The target was a putative conjugal transfer protein from an unclassified Marinobacter, or possibly one domain of it: MLKTVTTALLMFTSMHVSADYPDCASEAAAEYSVPDKVFHALVLEAQANWEGKRNHHGPMGLYDLIIPIAADGVDAPESAVRSDPCVNYQAAAWWLMNQAGGNERDIWDAVATYYHGHKERDSYPMRDRVRAIYEQL

The starting binder was a nanobody of 116 residues: EVQLVESGGGLVQAGGSLGLSCSASGLSVSTSTMGWYRQAPGKQREFVARILPAGIIRYADTVKGRFTISRDNAKNTVYLQMNSLKPEDTAVYYCSSVTLDLEEYWGQGTLVTVSS

The two are predicted to dock like this:
């Protein structure tokens, strides 16, 4: 019974791949022209390191200062960006492509800006983590 | 060093107009999200207007149609033109910026008093 329940939970997570990358995350990527595999890697990085973190909101773990800006960018209420997972994905996709420059630049440079800002740096560890996830997908 | 310096506040009669300026140094207004907030005595600071780098503009419902945010990239300055002023618009007005590096800056504020 307990082993069956545990197996069902593991099979649930394995059999329901959309729980790790829901349809509305893929739809958000498409809406803002994010390469789907790149956005998938971003979602997994957020699930691992940013979701639930203090002052970060929703499945993408969007930082407090991003919320009102991204809400304006996607034309949605701030409360929806915080609390509606699908709107949270849209806000993250919009930020990557419009604020971090994904529409204008190499997508990996935009991912670097998404996490590290626009200042030149000696290294980009969060961009590198996302790229590693991307390569294993 | 980033500085935001507001100017243009003062006393104005109800129904009048006033233009505020926010002169920025140490950041570019063209690549930052620039905004105006206000705080009336005994109230919380509230959003007034915002302009994004791409030019998307948002207004609070209470000022829509009366206030206009704009920017002059050559002067590195953001403006708030306030028309049809009401006593309820009396507040300290703050310029704000959020850079693409998510650095938040505030001016010291400029007082606007609207008398009836």
């Amino acid at each position: 019974m307990l082993k069956t329940v545990t197996t069902a939970l593991l099979m649930f997570t394995s059999m329901h791949v959309s729980a790790d990358y829901p349809d509305c995350a893929s739809e958000a990527a498409a809406e803002y022209s994010v390469p789907d595999k790149v956005f998938h890697a971003l979602v997994l990085e957020a699930q691992a390191n940013w979701e639930g973190k203090r002052n970060h909101h929703g499945p993408m773990g969007l930082y407090d200062l991003i919320i009102p800006i991204a809400a304006d960018g996607v034309d949605a209420p701030e409360s929806a960006v915080r609390s509606d997972p699908c709107v949270n994905y849209q806000a993250a996709a919009w930020w990557l492509m419009n604020q971090a420059g994904g529409n204008e630049r190499d997508i990996w440079d935009a991912v670097a800006t998404y996490y590290h800002g626009h200042k030149e740096r000696d290294s980009y560890p969060m961009r590198d983590r996302v790229r590693a996830i991307y390569e294993q997908l | 060093e980033v500085q935001l310096v507001e100017s243009g506040g003062g006393l104005v009669q109800a129904g009048g107009s006033l233009g505020l300026s926010c002169s920025a140094s140490g950041l570019s207004v063209s690549t930052s999200t620039m905004g105006w907030y206000r705080q009336a005595p005994g109230k919380q600071r509230e959003f007034v207007a915002r302009i994004l780098p791409a030019g998307i503009i948002r207004y609070a419902d209470t000022v829509k149609g009366r206030f206009t945010i704009s920017r002059d990239n050559a002067k590195n300055t953001v403006y708030l033109q306030m028309n049809s002023l009401k006593p309820e618009d009396t507040a300290v007005y703050y310029c704000s910026s959020v850079t693409l590096d998510l650095e938040e800056y505030w001016g010291q504020g400029t007082l606007v008093t609207v008398s009836s």

Residues are numbered sequentially along each chain, without an antibody numbering scheme. All structures and binding outcomes described here were predicted by computation, and none came from an assay.

The site was mostly helical, with an adjoining loop. On its helices the target offered the hydrophobic side chains of Leu65, Ile66, Ile69, Trp94 and Trp95. It also had an acidic patch at Asp72 and Asp75, a polar side chain at Gln99, and a loop stretch containing His118 and Lys119.

The starting nanobody used all three of its binding loops, the CDRs. Its Thr33, in CDR1, rested against target Ile69. CDR2 placed Leu52 on the helical surface and directed Arg50 and Arg58 at the acidic patch. CDR3, from Val98 to Glu104, spanned the helices and the target's His118 loop. Each candidate was compared with the working design, meaning the best sequence up to that point.

The first candidate carried two substitutions in CDR3, L100E and D101N, and was expected to be a weaker binder than the start. Leu100 had lain against target Gln99 and His118, whereas Glu100 reached only His118. Asn101 kept the hydrogen bond that Asp101 had made to the backbone of target His118 and still touched Lys119, but lost contact with Gly117. Putting a charge in place of a hydrophobic side chain may have been costly, as may removing a negative charge beside a lysine. The two effects could not be separated.

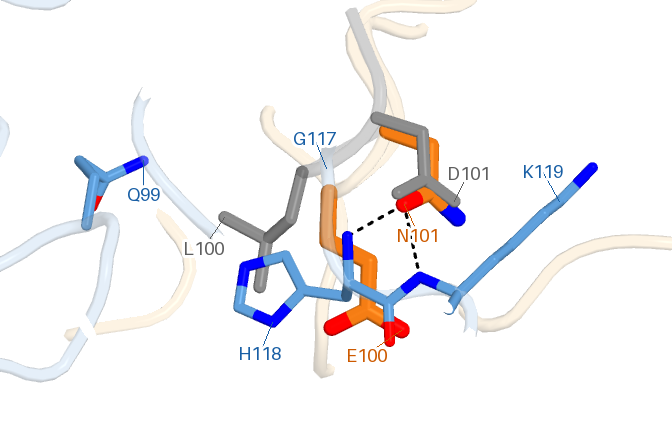
L100E and D101N are shown with target Gln99, Gly117, His118 and Lys119, with old side chains in gray, new ones in orange and target residues in blue. Only one of the repeated predictions is pictured each time, with dashes for its possible hydrogen bonds; a bond that most other predictions lack is treated as absent in the text.

Pairing L100Q with E104G gave a large predicted loss. In the working design, Leu100 met target Gln99 and His118, and Glu104 leaned on target Leu65. The candidate could not be placed reliably on the target, so its contacts were unknown. Glutamine is more polar than leucine, and glycine both removes a side chain and loosens the backbone, so either might have unsettled CDR3.

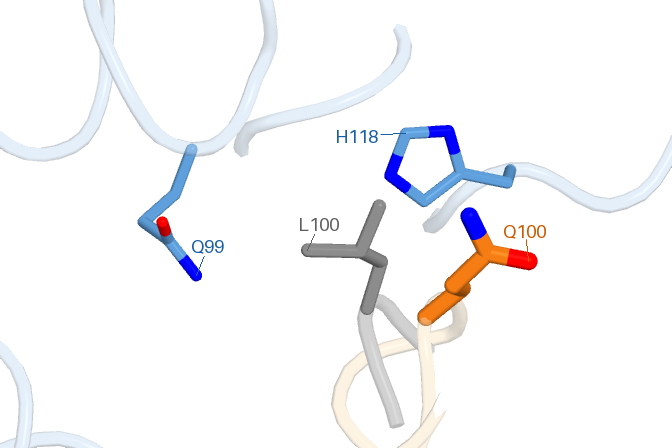
L100Q is shown beside target Gln99 and His118.

The single substitution D101T was predicted to weaken binding greatly. Asp101 had fitted along target Gly117, His118 and Lys119, with a hydrogen bond to the His118 backbone. No dependable complex emerged with threonine. Being uncharged and branched close to the backbone, it probably matched this loop poorly in charge, shape or both.

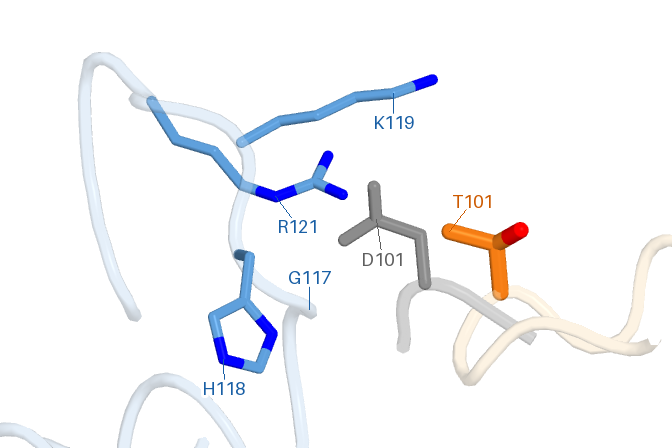
D101T is laid onto the working design's pose, near target Gly117, His118, Lys119 and Arg121.

One position along, L102P was expected to make a much weaker binder. Leu102 had made hydrophobic contact with target Ile66 and Trp95, and the proline variant had no well-defined binding position. Proline has less reach than leucine, restricts the backbone and lacks an amide hydrogen. It may therefore have both removed the contact and bent CDR3.

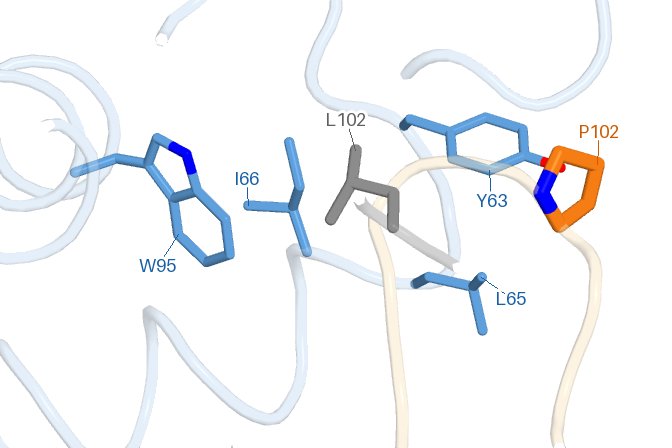
L102P is overlaid on the working design's pose, among target Tyr63, Leu65, Ile66 and Trp95.

R50K in CDR2, combined with V98L in CDR3, produced a large predicted loss. Arg50 had formed a salt bridge with target Asp72, while Val98 touched target Ile69. The new complex was too uncertain to interpret. Both substitutions preserved chemical class, but lysine cannot reproduce arginine's broad, planar set of hydrogen bond donors, and leucine needs more room than valine. Either change in geometry could have been responsible.

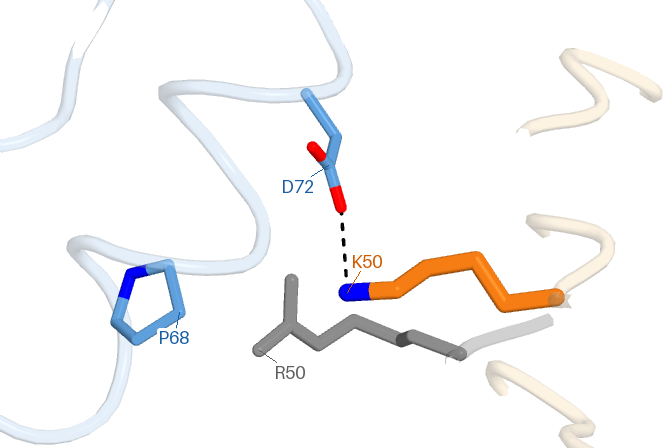
R50K is shown with target Pro68 and Asp72.

The CDR2 substitution I56K was predicted to strengthen binding. Ile56 had only grazed target Asp72 and Gly73. Lys56 donated hydrogen bonds to the backbone of both and formed a salt bridge with target Asp75. A long, positively charged side chain appeared to suit this cluster of carbonyls and carboxylates, with which isoleucine could form no polar bonds. Elsewhere, binder Arg50 settled against target Asp72, while contacts from binder Leu52 to target Ile69 and from binder Asp101 to target Lys119 were lost. This candidate became the working design.

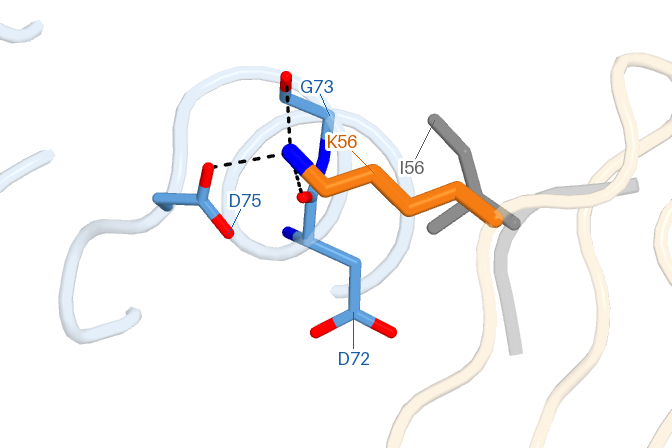
I56K is shown with target Asp72, Gly73 and Asp75.

On that background, L52M together with L100F was expected to give a far weaker binder. Leu52 had sat against target Asp72 and Trp94, and Leu100 against target Gln99 and His118. The candidate yielded no trustworthy arrangement for comparison. Both positions remained hydrophobic, which suggested a problem of shape, perhaps from the rigid phenylalanine ring, but this pair alone could not show which substitution was at fault.

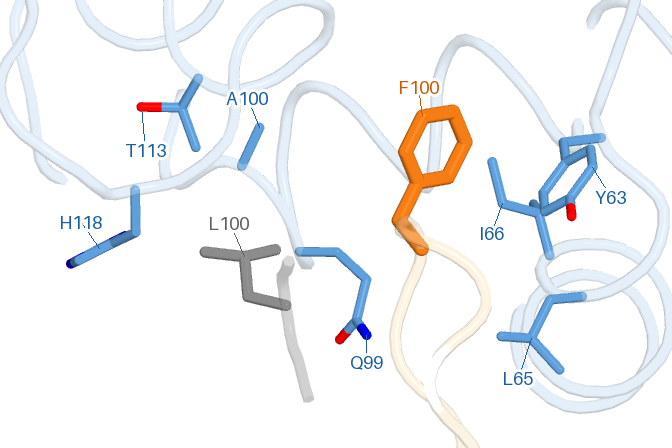
L100F is laid onto the working design's pose, with target residues including Gln99, Thr113 and His118.

A54D, in CDR2, was predicted to weaken binding sharply. Neither alanine nor aspartate made a persistent target contact, and the only other change was that binder Leu52 regained its contact with target Ile69. The contacts did not explain the result. One possibility was that an added negative charge was unfavorable in a loop facing an acidic patch.

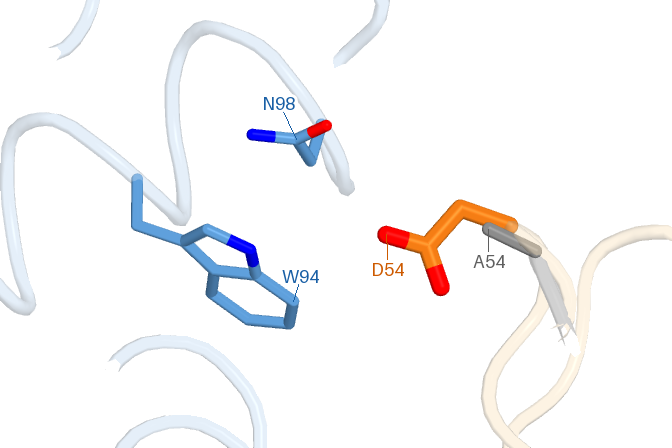
A54D is shown with target Trp94 and Asn98.

Shortening a CDR2 side chain with L52V brought a large predicted loss. Leucine had reached target Asp72 and Trp94, whereas the valine variant could not be positioned with any certainty. Valine is one carbon shorter and branches earlier, so it plausibly fell short of that surface.

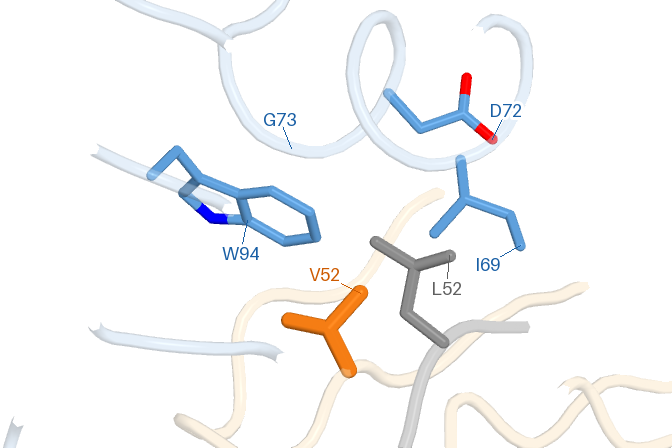
L52V is shown with target Ile69, Asp72, Gly73 and Trp94.

In CDR1, T33I was expected to make the nanobody a much weaker binder. Thr33 had rested on target Ile69, and no reliable complex was obtained with isoleucine. Although a hydrophobic neighbor might seem to invite a hydrophobic partner, this substitution also added bulk and removed a hydroxyl group. The position may have needed threonine's small size, its polarity or both.

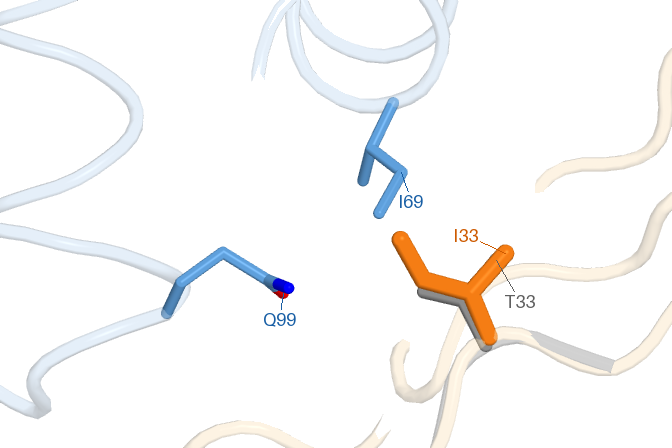
T33I is overlaid on the working design's pose, beside target Ile69 and Gln99.

The next candidate combined S28T in CDR1 with P53I in CDR2, for a large predicted gain. Position 28 had no lasting target contact before or after. Pro53 had only brushed target Gln99, but Ile53 lay against it and formed a hydrogen bond to it through the binder's backbone. Replacing proline frees a backbone amide hydrogen, which offered a likely explanation for that bond.

Binder Thr33 also gained a hydrogen bond to target Gln99. Binder Asp101 recovered its contact with target Lys119 and added a salt bridge to Arg121, while binder Arg50 lost its close packing against target Asp72 but kept the salt bridge. The contacts pointed toward P53I, though neither substitution was tested alone. Both joined I56K in the working design.

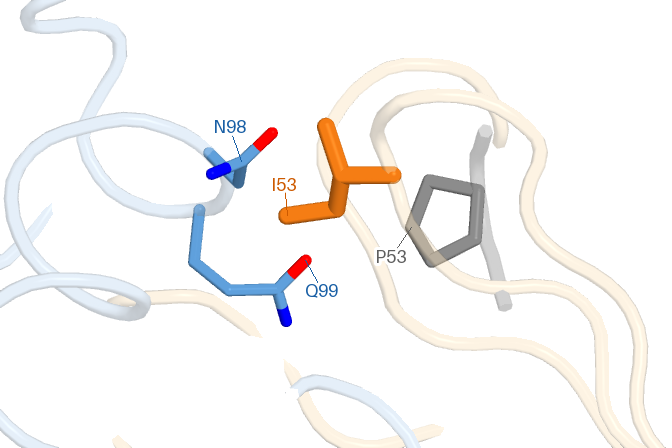
P53I is shown with target Asn98 and Gln99.

Introducing R50Y and E103D together was predicted to weaken binding severely. Each altered a salt bridge, one from binder Arg50 to target Asp72 and the other from binder Glu103 to target Lys119. The candidate's placement was unresolved. Tyrosine could not supply the positive charge, and aspartate may have been too short to reach the lysine, so either or both could have contributed.

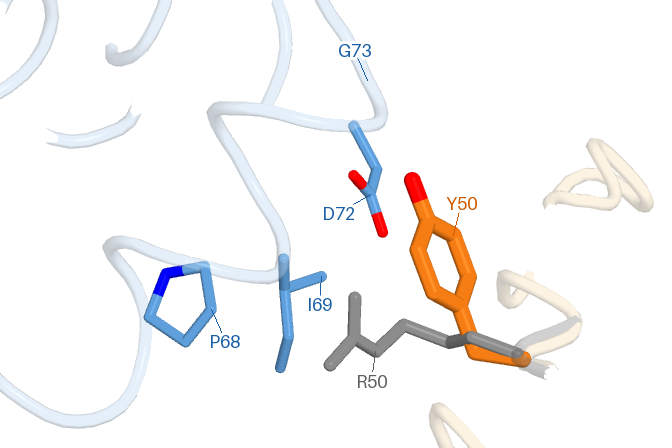
R50Y is laid onto the working design's pose, with target Pro68, Ile69, Asp72 and Gly73.

L52M, this time alone, was expected to give a stronger binder. Met52 kept leucine's contacts with target Asp72 and Trp94 and extended to Ile69, while binder Ala54 came to rest against target Asn98. Together with the valine result, this suggested that the position benefited from a long, flexible hydrophobic side chain. It also cast suspicion on L100F in the earlier pair, although the background had since changed. L52M was carried forward.

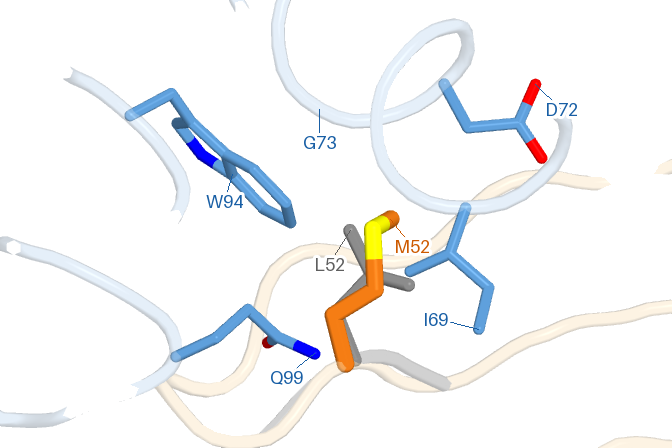
L52M is shown with target Ile69, Asp72, Gly73, Trp94 and Gln99.

Back in CDR3, L100W led to a large predicted loss. Leu100 by then nestled against target Gln99, Thr113 and His118, and the tryptophan variant found no convincing fit. Its double ring was probably too large for the space. Every candidate that replaced Leu100, whether with a polar or an aromatic residue, had fared worse, although only this one isolated the position.

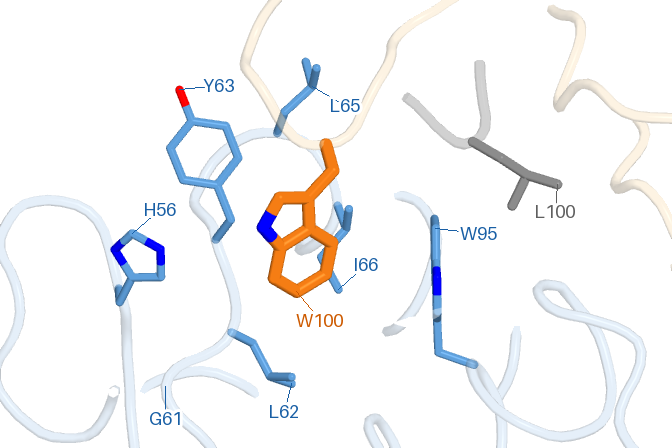
L100W is overlaid on the working design's pose, with target residues including Tyr63, Leu65, Ile66 and Trp95.

The substitution R50S was predicted to weaken binding greatly. Arg50 had lain along target Ile69 while pairing with Asp72, and the serine variant gave no interpretable complex. A short, neutral side chain could presumably do neither job. The candidates containing lysine and tyrosine were consistent with a need for arginine here, though each had carried a second substitution.

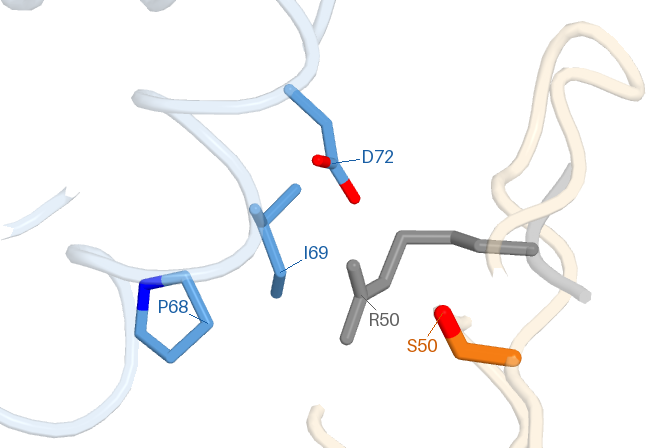
R50S is shown with target Pro68, Ile69 and Asp72.

The best design overall carried S28T, L52M, P53I and I56K, and was expected to be a much stronger binder than the start, with a confidently modelled interface: EVQLVESGGGLVQAGGSLGLSCSASGLTVSTSTMGWYRQAPGKQREFVARIMIAGKIRYADTVKGRFTISRDNAKNTVYLQMNSLKPEDTAVYYCSSVTLDLEEYWGQGTLVTVSS

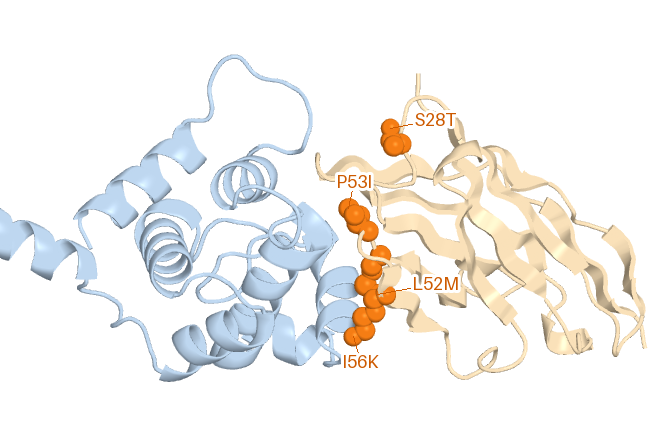
The final complex is shown with the target in pale blue, the binder in pale orange and the side chains that differ from the start as orange spheres.

The predictions favored a binder that met the target's acidic patch at Asp72 and Asp75 with long, positive side chains, here Arg50, Lys56 and Arg58. Around target Ile69 and Trp94, they favored a flexible methionine at binder position 52, with compact Thr33 and Val98 also touching Ile69. Target Asn98 and Gln99 were served by hydrogen bonds from the binder's backbone at Ala54 and Ile53, and from Thr33. In CDR3, the preferred pattern was leucine at 100 and 102 for packing and acidic Asp101 and Glu103 facing the target loop around Lys119, with Glu104 beside target Leu65.

The changes to avoid, by these predictions, were shorter side chains at binder positions 50 and 52, isoleucine at 33, aspartate at 54, threonine at 101, proline at 102, and a bulky aromatic or probably a polar residue at 100. The predicted gains came from candidates that added contacts through CDR2 while leaving Arg50 and the CDR3 sequence intact.